Researcher: The target is a Peptidase A2 domain-containing protein from the Parcubacteria group, possibly a single domain of it: MIVYRYKRGDDGTLRPVADVILAIGKQQVEVSFYIDSGADITLIPLQFGRALGFKHAQNEIKEIHGVSGAGVPYVERKVKMKFGAQWYLVTIAWALIEEVPPLLGRRDIFPEFRITFDETRRRIEFREAV

The starting design is a 69-residue minibinder: ERLRLHSVKLAGTPTSDLRIESRRNYVLIFDKDGNLLAVLYAKDGKVSLKPEESLSPSDFEVEFEIEDD

Predicted starting complex, target first:
């Protein structure tokens, strides 16, 4: 079982945050993701993808429509994610802008766990599903 | 809000070689080969230019406006 405590965001709100490592080849970055069951795909800001060695994409640029209606341009990239003690191959959205939070979405990671948002104790628990 | 691009120039590149794709709140700027050179992005009444790593914001001249809708 993996447990993270809620972390205070820039707006002062306590939110579920997971601290993970993303890797591709020899490049690694530590990312504190907001856990977002409403996000279909994990999202990282531009600087994190640049730190992993990603370049501006030539091909299929996609758009995420946010709750506020603003679009976010992104490209999909495959990375390794160390989540707890194990590494997972994850497809992420690399945003082509900086003005987004890092969000851990439903794709790839969520199906591996039974997830408990414990608001009373201000923690999130990830129990391996099998 | 909506971002309207009026013009864009890149130092050392003929303007006719730039390809522009506009969306509601951002603009994608490509070279003639389809490489992404920069993103012009509007959020909360502010506009930012995110160039490809080999370029600087100062290499670009952009004219734009933000409209509320």
């Amino acid at each position: 079982m993996i447990v993270y405590r809620y972390k205070r965001g820039d707006d002062g709100t306590l939110r579920p945050v997971a601290d993970v490592i993303l890797a591709i080849g020899k490049q690694q970055v530590e990312v504190s993701f907001y856990i977002d069951s409403g996000a279909d795909i994990t999202l990282i800001p531009l600087q994190f993808g640049r730190a992993l060695g990603f370049k501006h994409a030539q091909n299929e640029i996609k758009e995420i429509h946010g709750v506020s209606g603003a679009g976010v341009p992104y490209v999909e990239r495959k990375v390794k994610m160390k989540f707890g003690a194990q590494w997972y191959l994850v497809t992420i959205a690399w945003a082509l802008i900086e003005e987004v939070p890092p969000l851990l979405g439903r794709r790839d990671i969520f199906p591996e766990f039974r997830i408990t948002f414990d608001e009373t104790r201000r923690r999130i628990e990830f129990r391996e599903a099998v | 809000e909506r971002l309207r691009l009026h013009s864009v120039k890149l130092a050392g590149t003929p303007t006719s070689d730039l390809r522009i794709e506009s969306r509601r709140n951002y603009v994608l700027i490509f070279d003639k080969d389809g490489n992404l050179l920069a993103v012009l992005y509007a959020k909360d009444g502010k506009v930012s230019l995110k160039p490809e790593e080999s370029l600087s914001p100062s290499d670009f001249e952009v004219e734009f406006e933000i409209e509320d809708d």

How does it sit?

Modeller: All structures and binding changes here are predicted by computation, not measured in the lab. The binder presents its third, fourth and fifth strands and neighbouring loops. Its Tyr26 and Tyr41 lie against target Pro73, while its Leu28, Phe30 and Leu36 gather around target Ile61. Its Lys43, Ser48 and Lys50 make polar contacts with target Glu99.

Researcher: Assume the binder mutations N35V+E53Q are introduced. Is binding predicted to drop?

Modeller: Yes, it is predicted to drop. Binder Val35 touches target Gln58 as the asparagine does. Binder Gln53 still meets target Arg50 but, being neutral, loses the salt bridge to target Lys55. Either loop mutation could be responsible. The starting design remains the parent sequence, the best so far, on which the next trial builds.

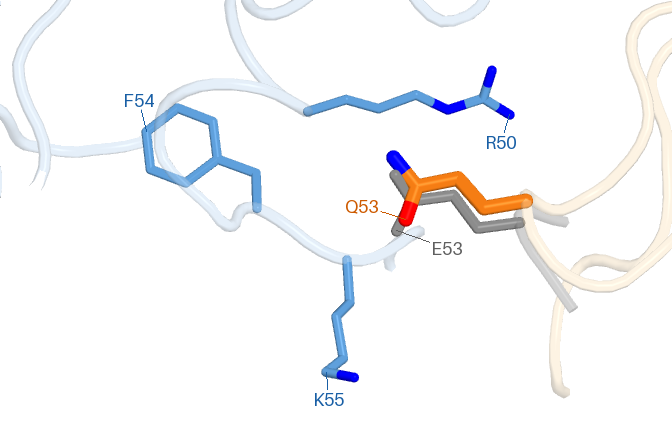
E53Q is shown with the old side chain gray, the new one orange, and target Arg50, Phe54 and Lys55 blue. These views use one predicted model apiece and draw its polar contacts as dashes; the text goes by what most predictions agree on, which may be fewer bonds.

Researcher: Is the N25M+L28I variant a stronger binder than the parent sequence?

Modeller: No, it is predicted to be far weaker. In the parent sequence, loop residue Asn25 touches target Ala70 and hydrogen-bonds to the backbone of target Gly71, while Leu28 rests on target Ile61. The variant cannot be placed reliably, so its contacts offer no explanation.

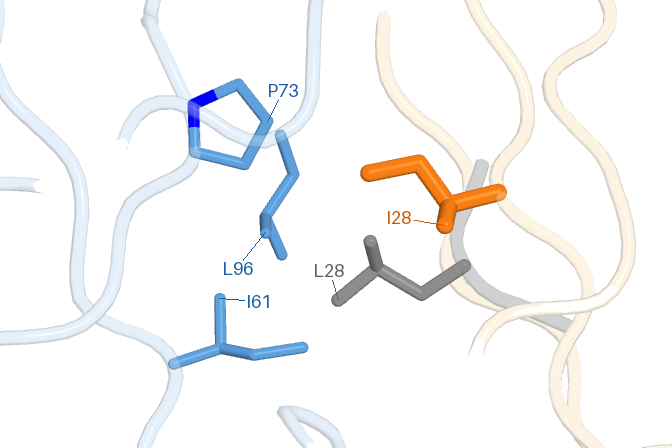
L28I is shown with target Ile61, Pro73 and Leu96.

Researcher: Is complex formation favoured or disfavoured by R23W+Y41W?

Modeller: Strongly disfavoured in the prediction, with no dependable binding arrangement. Binder Arg23 only grazes target Glu63, but binder Tyr41, on the fourth strand, hydrogen-bonds to the target's Gly71 backbone and nestles against its Pro73, Ile97 and Glu99. Tryptophan is bulkier and lacks the hydroxyl, so it may fit poorly there, though R23W could contribute.

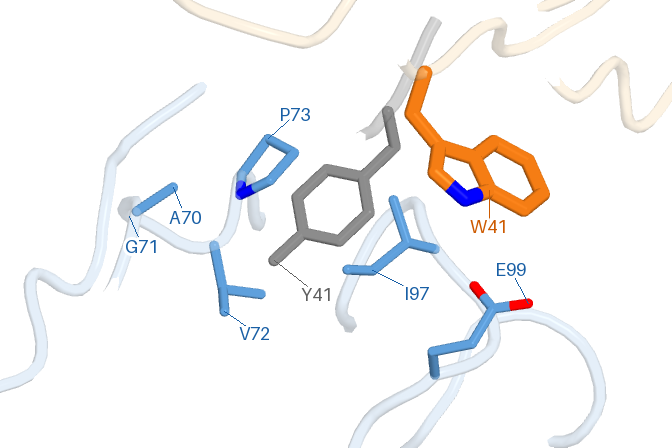
Y41W is shown with target Gly71, Pro73, Ile97 and Glu99.

Researcher: Determine whether binding rises after Y26R+E53Y.

Modeller: No, predicted binding falls sharply, and the binder's placement becomes uncertain. Binder Tyr26, on the third strand, hydrogen-bonds to target Glu63 and covers target Gly71 and Pro73. Arginine could pair with the glutamate but may be a poor substitute for the ring. E53Y also removes the charge facing target Lys55, so the cause is unresolved.

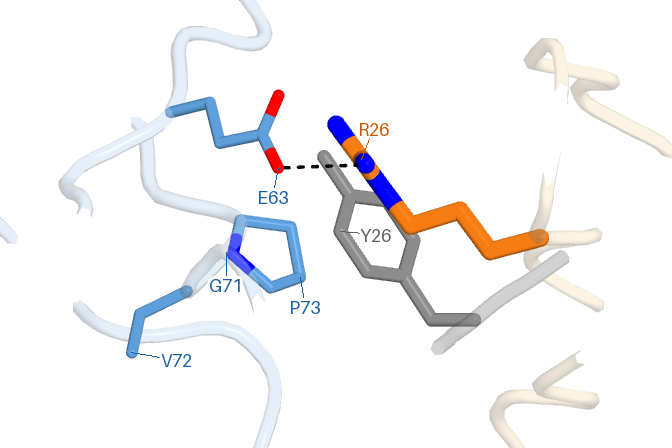
Y26R is shown with target Glu63, Gly71 and Pro73.

Researcher: Suppose L37K+S48P is introduced. Should binding drop?

Modeller: Yes, a large drop is predicted. Binder position 37 loses a faint contact with target His56, and binder Pro48 cannot make serine's hydrogen bond to target Glu99. Binder Tyr41 also leaves target Pro73. Proline lacks a backbone amide hydrogen and may distort the fifth strand, although its effect is not isolated.

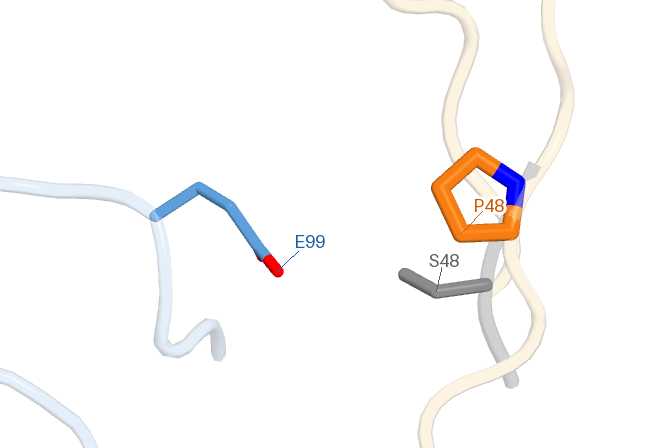
S48P is shown with target Glu99.

Researcher: Does F30Y+L36P make a stronger binder than the parent sequence?

Modeller: No, a weaker one is predicted. Both original side chains touch target Ile61, and neither replacement does. Binder Tyr30 instead hydrogen-bonds to target His56 and meets target Gln58, while binder Pro36 keeps only the His56 contact. Contacts shift elsewhere too, and the gains apparently fail to repay the lost hydrophobic packing.

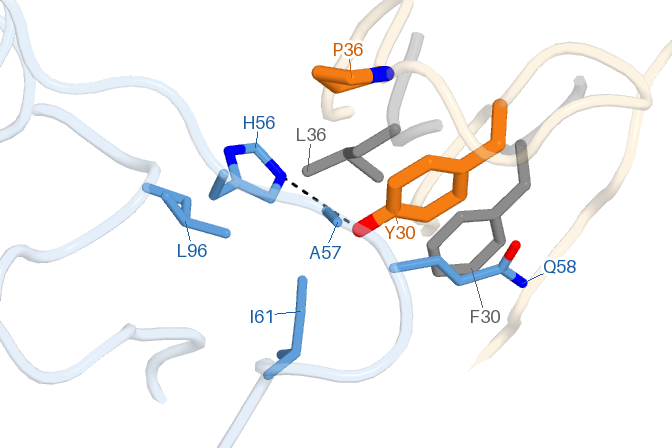
F30Y+L36P is shown with target His56, Gln58 and Ile61.

Researcher: Does K50Y+E53P favour or disfavour the complex?

Modeller: It favours the complex in the prediction, and this variant becomes the parent sequence. On the fifth strand, binder Lys50 touches target Glu98 and forms a salt bridge with target Glu99. Tyr50 lies against both, hydrogen-bonds to Glu99 and reaches target Leu46 and Ile97. A ring with a polar tip plausibly suits this partly greasy, partly acidic patch, though the two mutations share the credit. Binder Pro53 stays against target Arg50, and the salt bridge to target Lys55 is dispensable here.

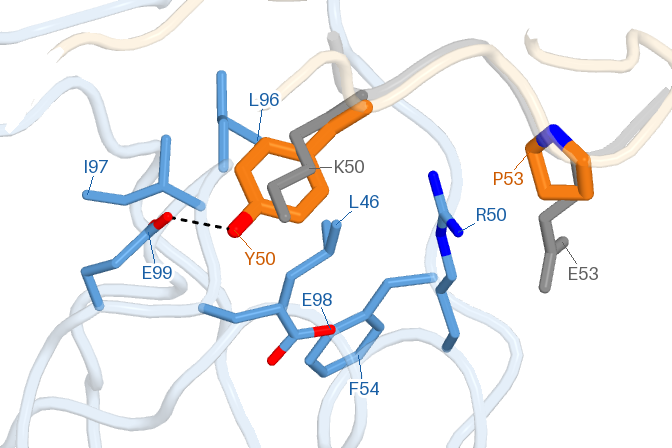
K50Y+E53P is shown with target Leu46, Arg50, Ile97, Glu98 and Glu99.

Researcher: Assume K43Y+Y50M is added. Is binding expected to drop?

Modeller: Yes, it is expected to drop steeply. Binder Met50 keeps target Leu46 and Ile97 but loses target Glu98 and Glu99. Binder Tyr43 touches Glu99 without lysine's hydrogen bond to its backbone. Hydrophobic contact alone may be insufficient at position 50, or a ring may be awkward at 43.

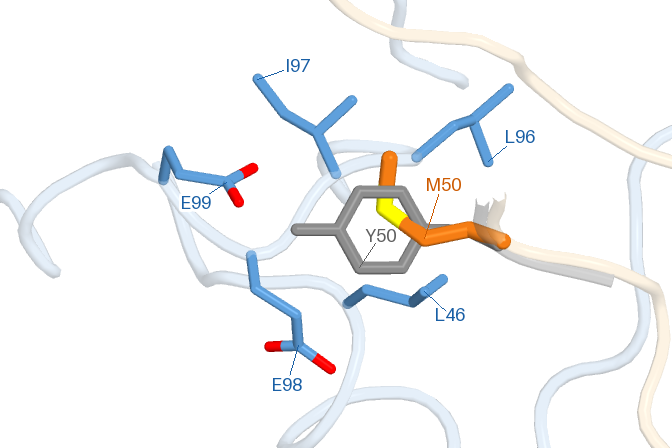
Y50M is shown with target Leu46, Ile97, Glu98 and Glu99.

Researcher: Is the N35S+Y41L variant stronger than the parent sequence?

Modeller: No, its modelled binding is much weaker. Binder Leu41 retains target Ile97 and Glu99 but loses target Pro73 and the hydrogen bond to target Gly71. Binder position 35 is marginal before and after, so losing tyrosine's reach and hydroxyl is the likelier cause.

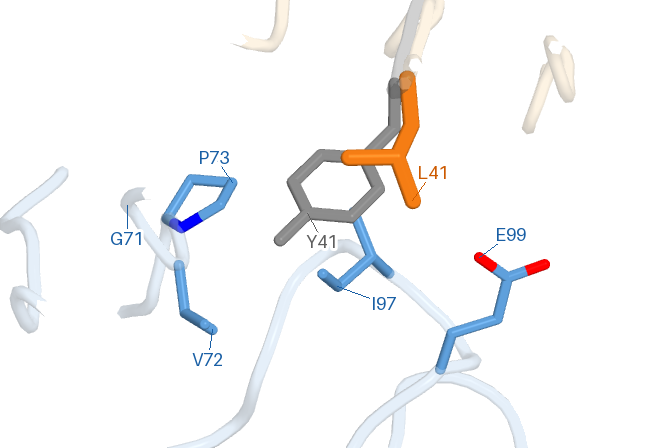
Y41L is shown with target Gly71, Pro73, Ile97 and Glu99.

Researcher: Is complex formation helped or hindered by L28F+L36H?

Modeller: Hindered, according to the prediction. Binder Phe28 keeps target Ile61 and adds target Glu63 and Pro73. Binder His36 also keeps Ile61, trading contact with target His56 for a backbone hydrogen bond to target Gln58. These contacts do not readily explain the decline.

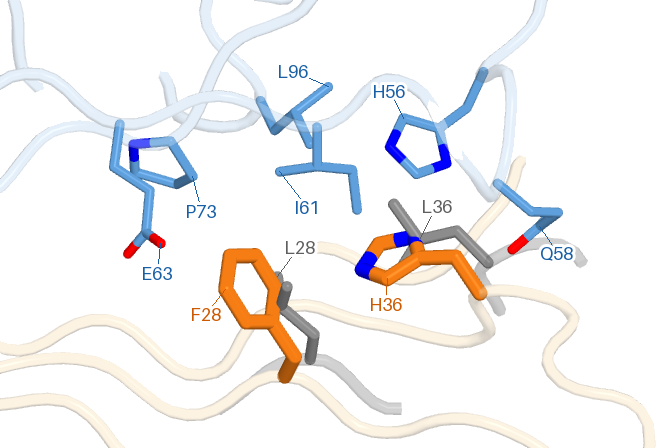
L28F+L36H is shown with target His56, Gln58, Ile61, Glu63 and Pro73.

Researcher: Does binding rise after K43I+D68P?

Modeller: Yes, predicted binding rises, and both mutations join the parent sequence. Binder Ile43, on the fourth strand, rests against target Glu99 but gives up lysine's hydrogen bond to its backbone. Binder position 68 makes no lasting target contact either way. The contacts leave the gain unexplained, though isoleucine's preference for strands or proline's rigidity might steady the binder.

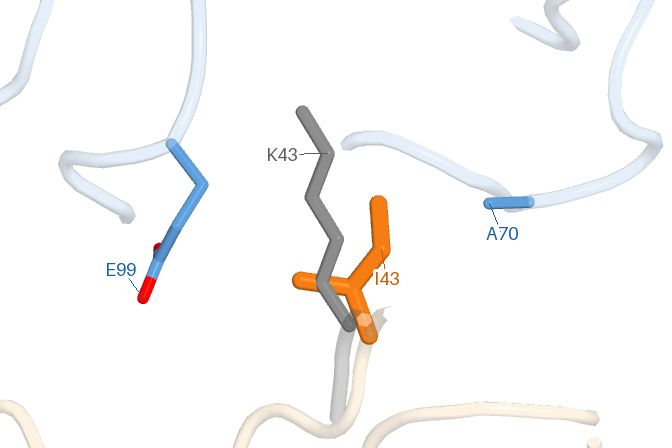
K43I is shown with target Ala70 and Glu99.

Researcher: If Y26F+P53I is introduced, is binding predicted to drop?

Modeller: No, it is predicted to stay about level, so the parent sequence is kept. Binder Phe26 loses the hydrogen bond to target Glu63 but preserves the ring's packing, while binder Ile53 only brushes target Arg50. The ring seems to matter more than the hydroxyl, although a new salt bridge from binder Arg23 to Glu63 may compensate.

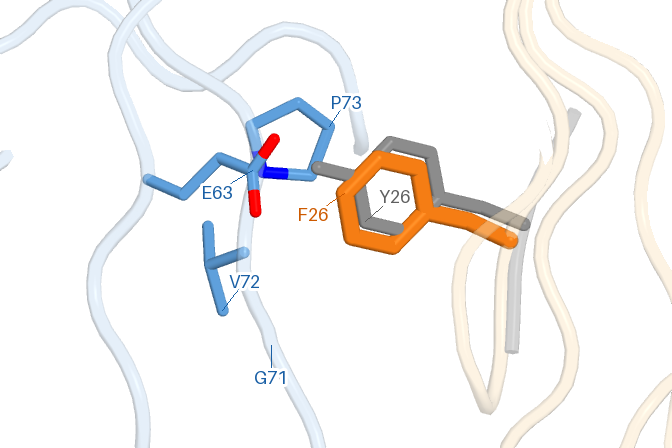
Y26F is shown with target Glu63, Gly71 and Pro73.

Researcher: Does Y26N+V39M bind more strongly than the parent sequence?

Modeller: No, it is computed to bind far more weakly, with no reliable placement. Binder Val39 normally sits against target Ile97, where the longer methionine may crowd. Asparagine, like arginine earlier, removes the ring at binder position 26, which suggests a need for aromatic packing without proving it.

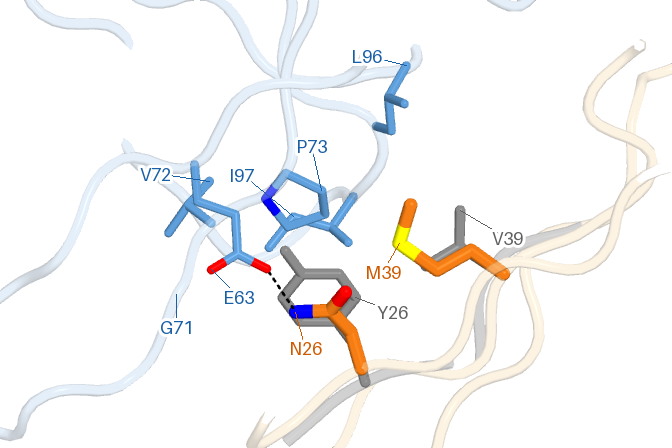
Y26N+V39M is shown with target Glu63, Gly71, Pro73 and Ile97.

Researcher: Is the complex favoured or disfavoured by L37S+P51E?

Modeller: Neither; predicted formation is about the same, and the parent sequence stands. Binder position 37 has no persistent target contact before or after. Binder Glu51 keeps proline's hydrogen bond to target Arg50, which uses the binder's backbone and so can survive a change of side chain.

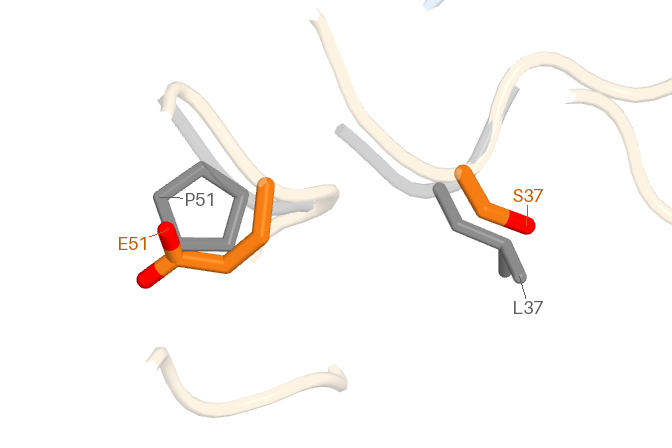
L37S+P51E is shown, with no target residue near enough to draw.

Researcher: Determine whether L10F+P51V raises binding.

Modeller: No, computed binding falls. Binder Val51 loses that backbone hydrogen bond, and binder Tyr41, Ile43 and Tyr50 all lose their packing against target Glu99, despite new contacts elsewhere. This suggests a shifted interface. Binder Phe10, on the first strand, makes no stable target contact but could act through the fold.

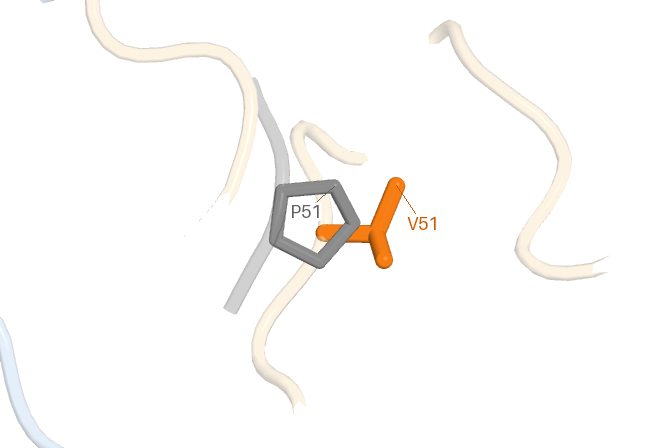
P51V is shown, with no target residue near enough to draw.

Researcher: Assume G34Y+Y41L is introduced. Is a drop predicted?

Modeller: Yes, a large drop is predicted. Binder Tyr34 gains a loop contact with target Gln58, but binder Leu41 again loses target Gly71 and Pro73. Similar losses alongside two different partner mutations point to Y41L.

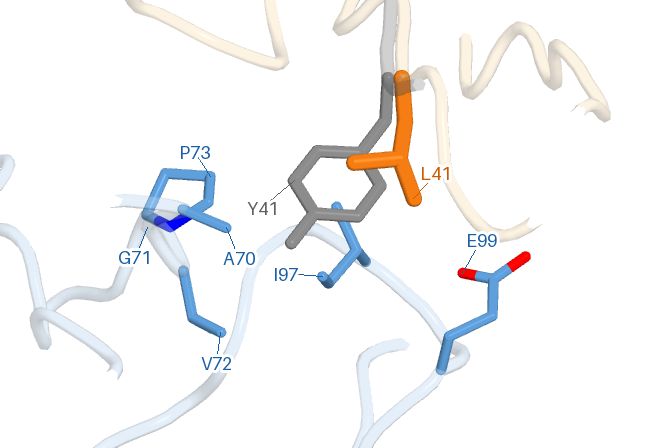
Y41L is shown with target Ala70, Gly71, Pro73, Ile97 and Glu99.

Researcher: Which design comes out best overall?

Modeller: The one carrying K43I+K50Y+E53P+D68P, which has a confidently modelled interface and is predicted to bind better than the start: ERLRLHSVKLAGTPTSDLRIESRRNYVLIFDKDGNLLAVLYAIDGKVSLYPEPSLSPSDFEVEFEIEPD

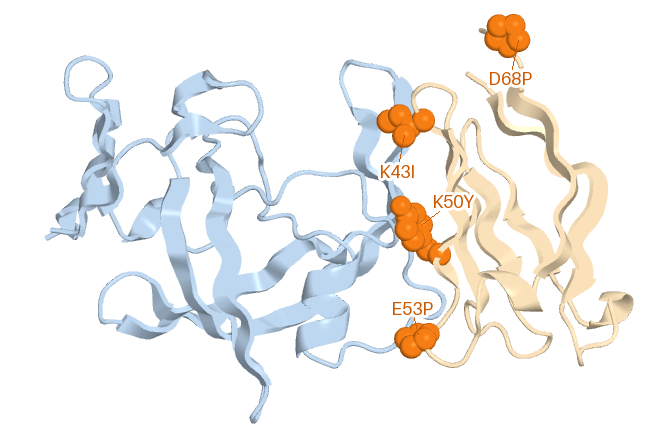
The whole final complex is shown with the target pale blue, the binder pale orange and the side chains that differ from the start as orange spheres.

Researcher: What does this target want from a binder?

Modeller: Every trial pairs two mutations, so preferences at single positions are inferences. The predictions favour three aromatic anchors on the binder: tyrosine or phenylalanine at 26 over target Gly71 and Pro73, Tyr41 reaching the Gly71 backbone, and Tyr50 spanning target Leu46, Ile97, Glu98 and Glu99.

Around these, they favour hydrophobic binder residues, with Leu28, Phe30 and Leu36 near target Ile61, Val39 on target Ile97 and Ile43 beside target Glu99. They also favour keeping the hydrogen bonds from binder Ser48 to target Glu99 and from the binder's backbone at 51 to target Arg50.

They argue against removing the binder's ring at 26, and against leucine or tryptophan at 41, methionine at 50 and proline at 36 or 48. Extra contacts alone do not ensure better predicted binding.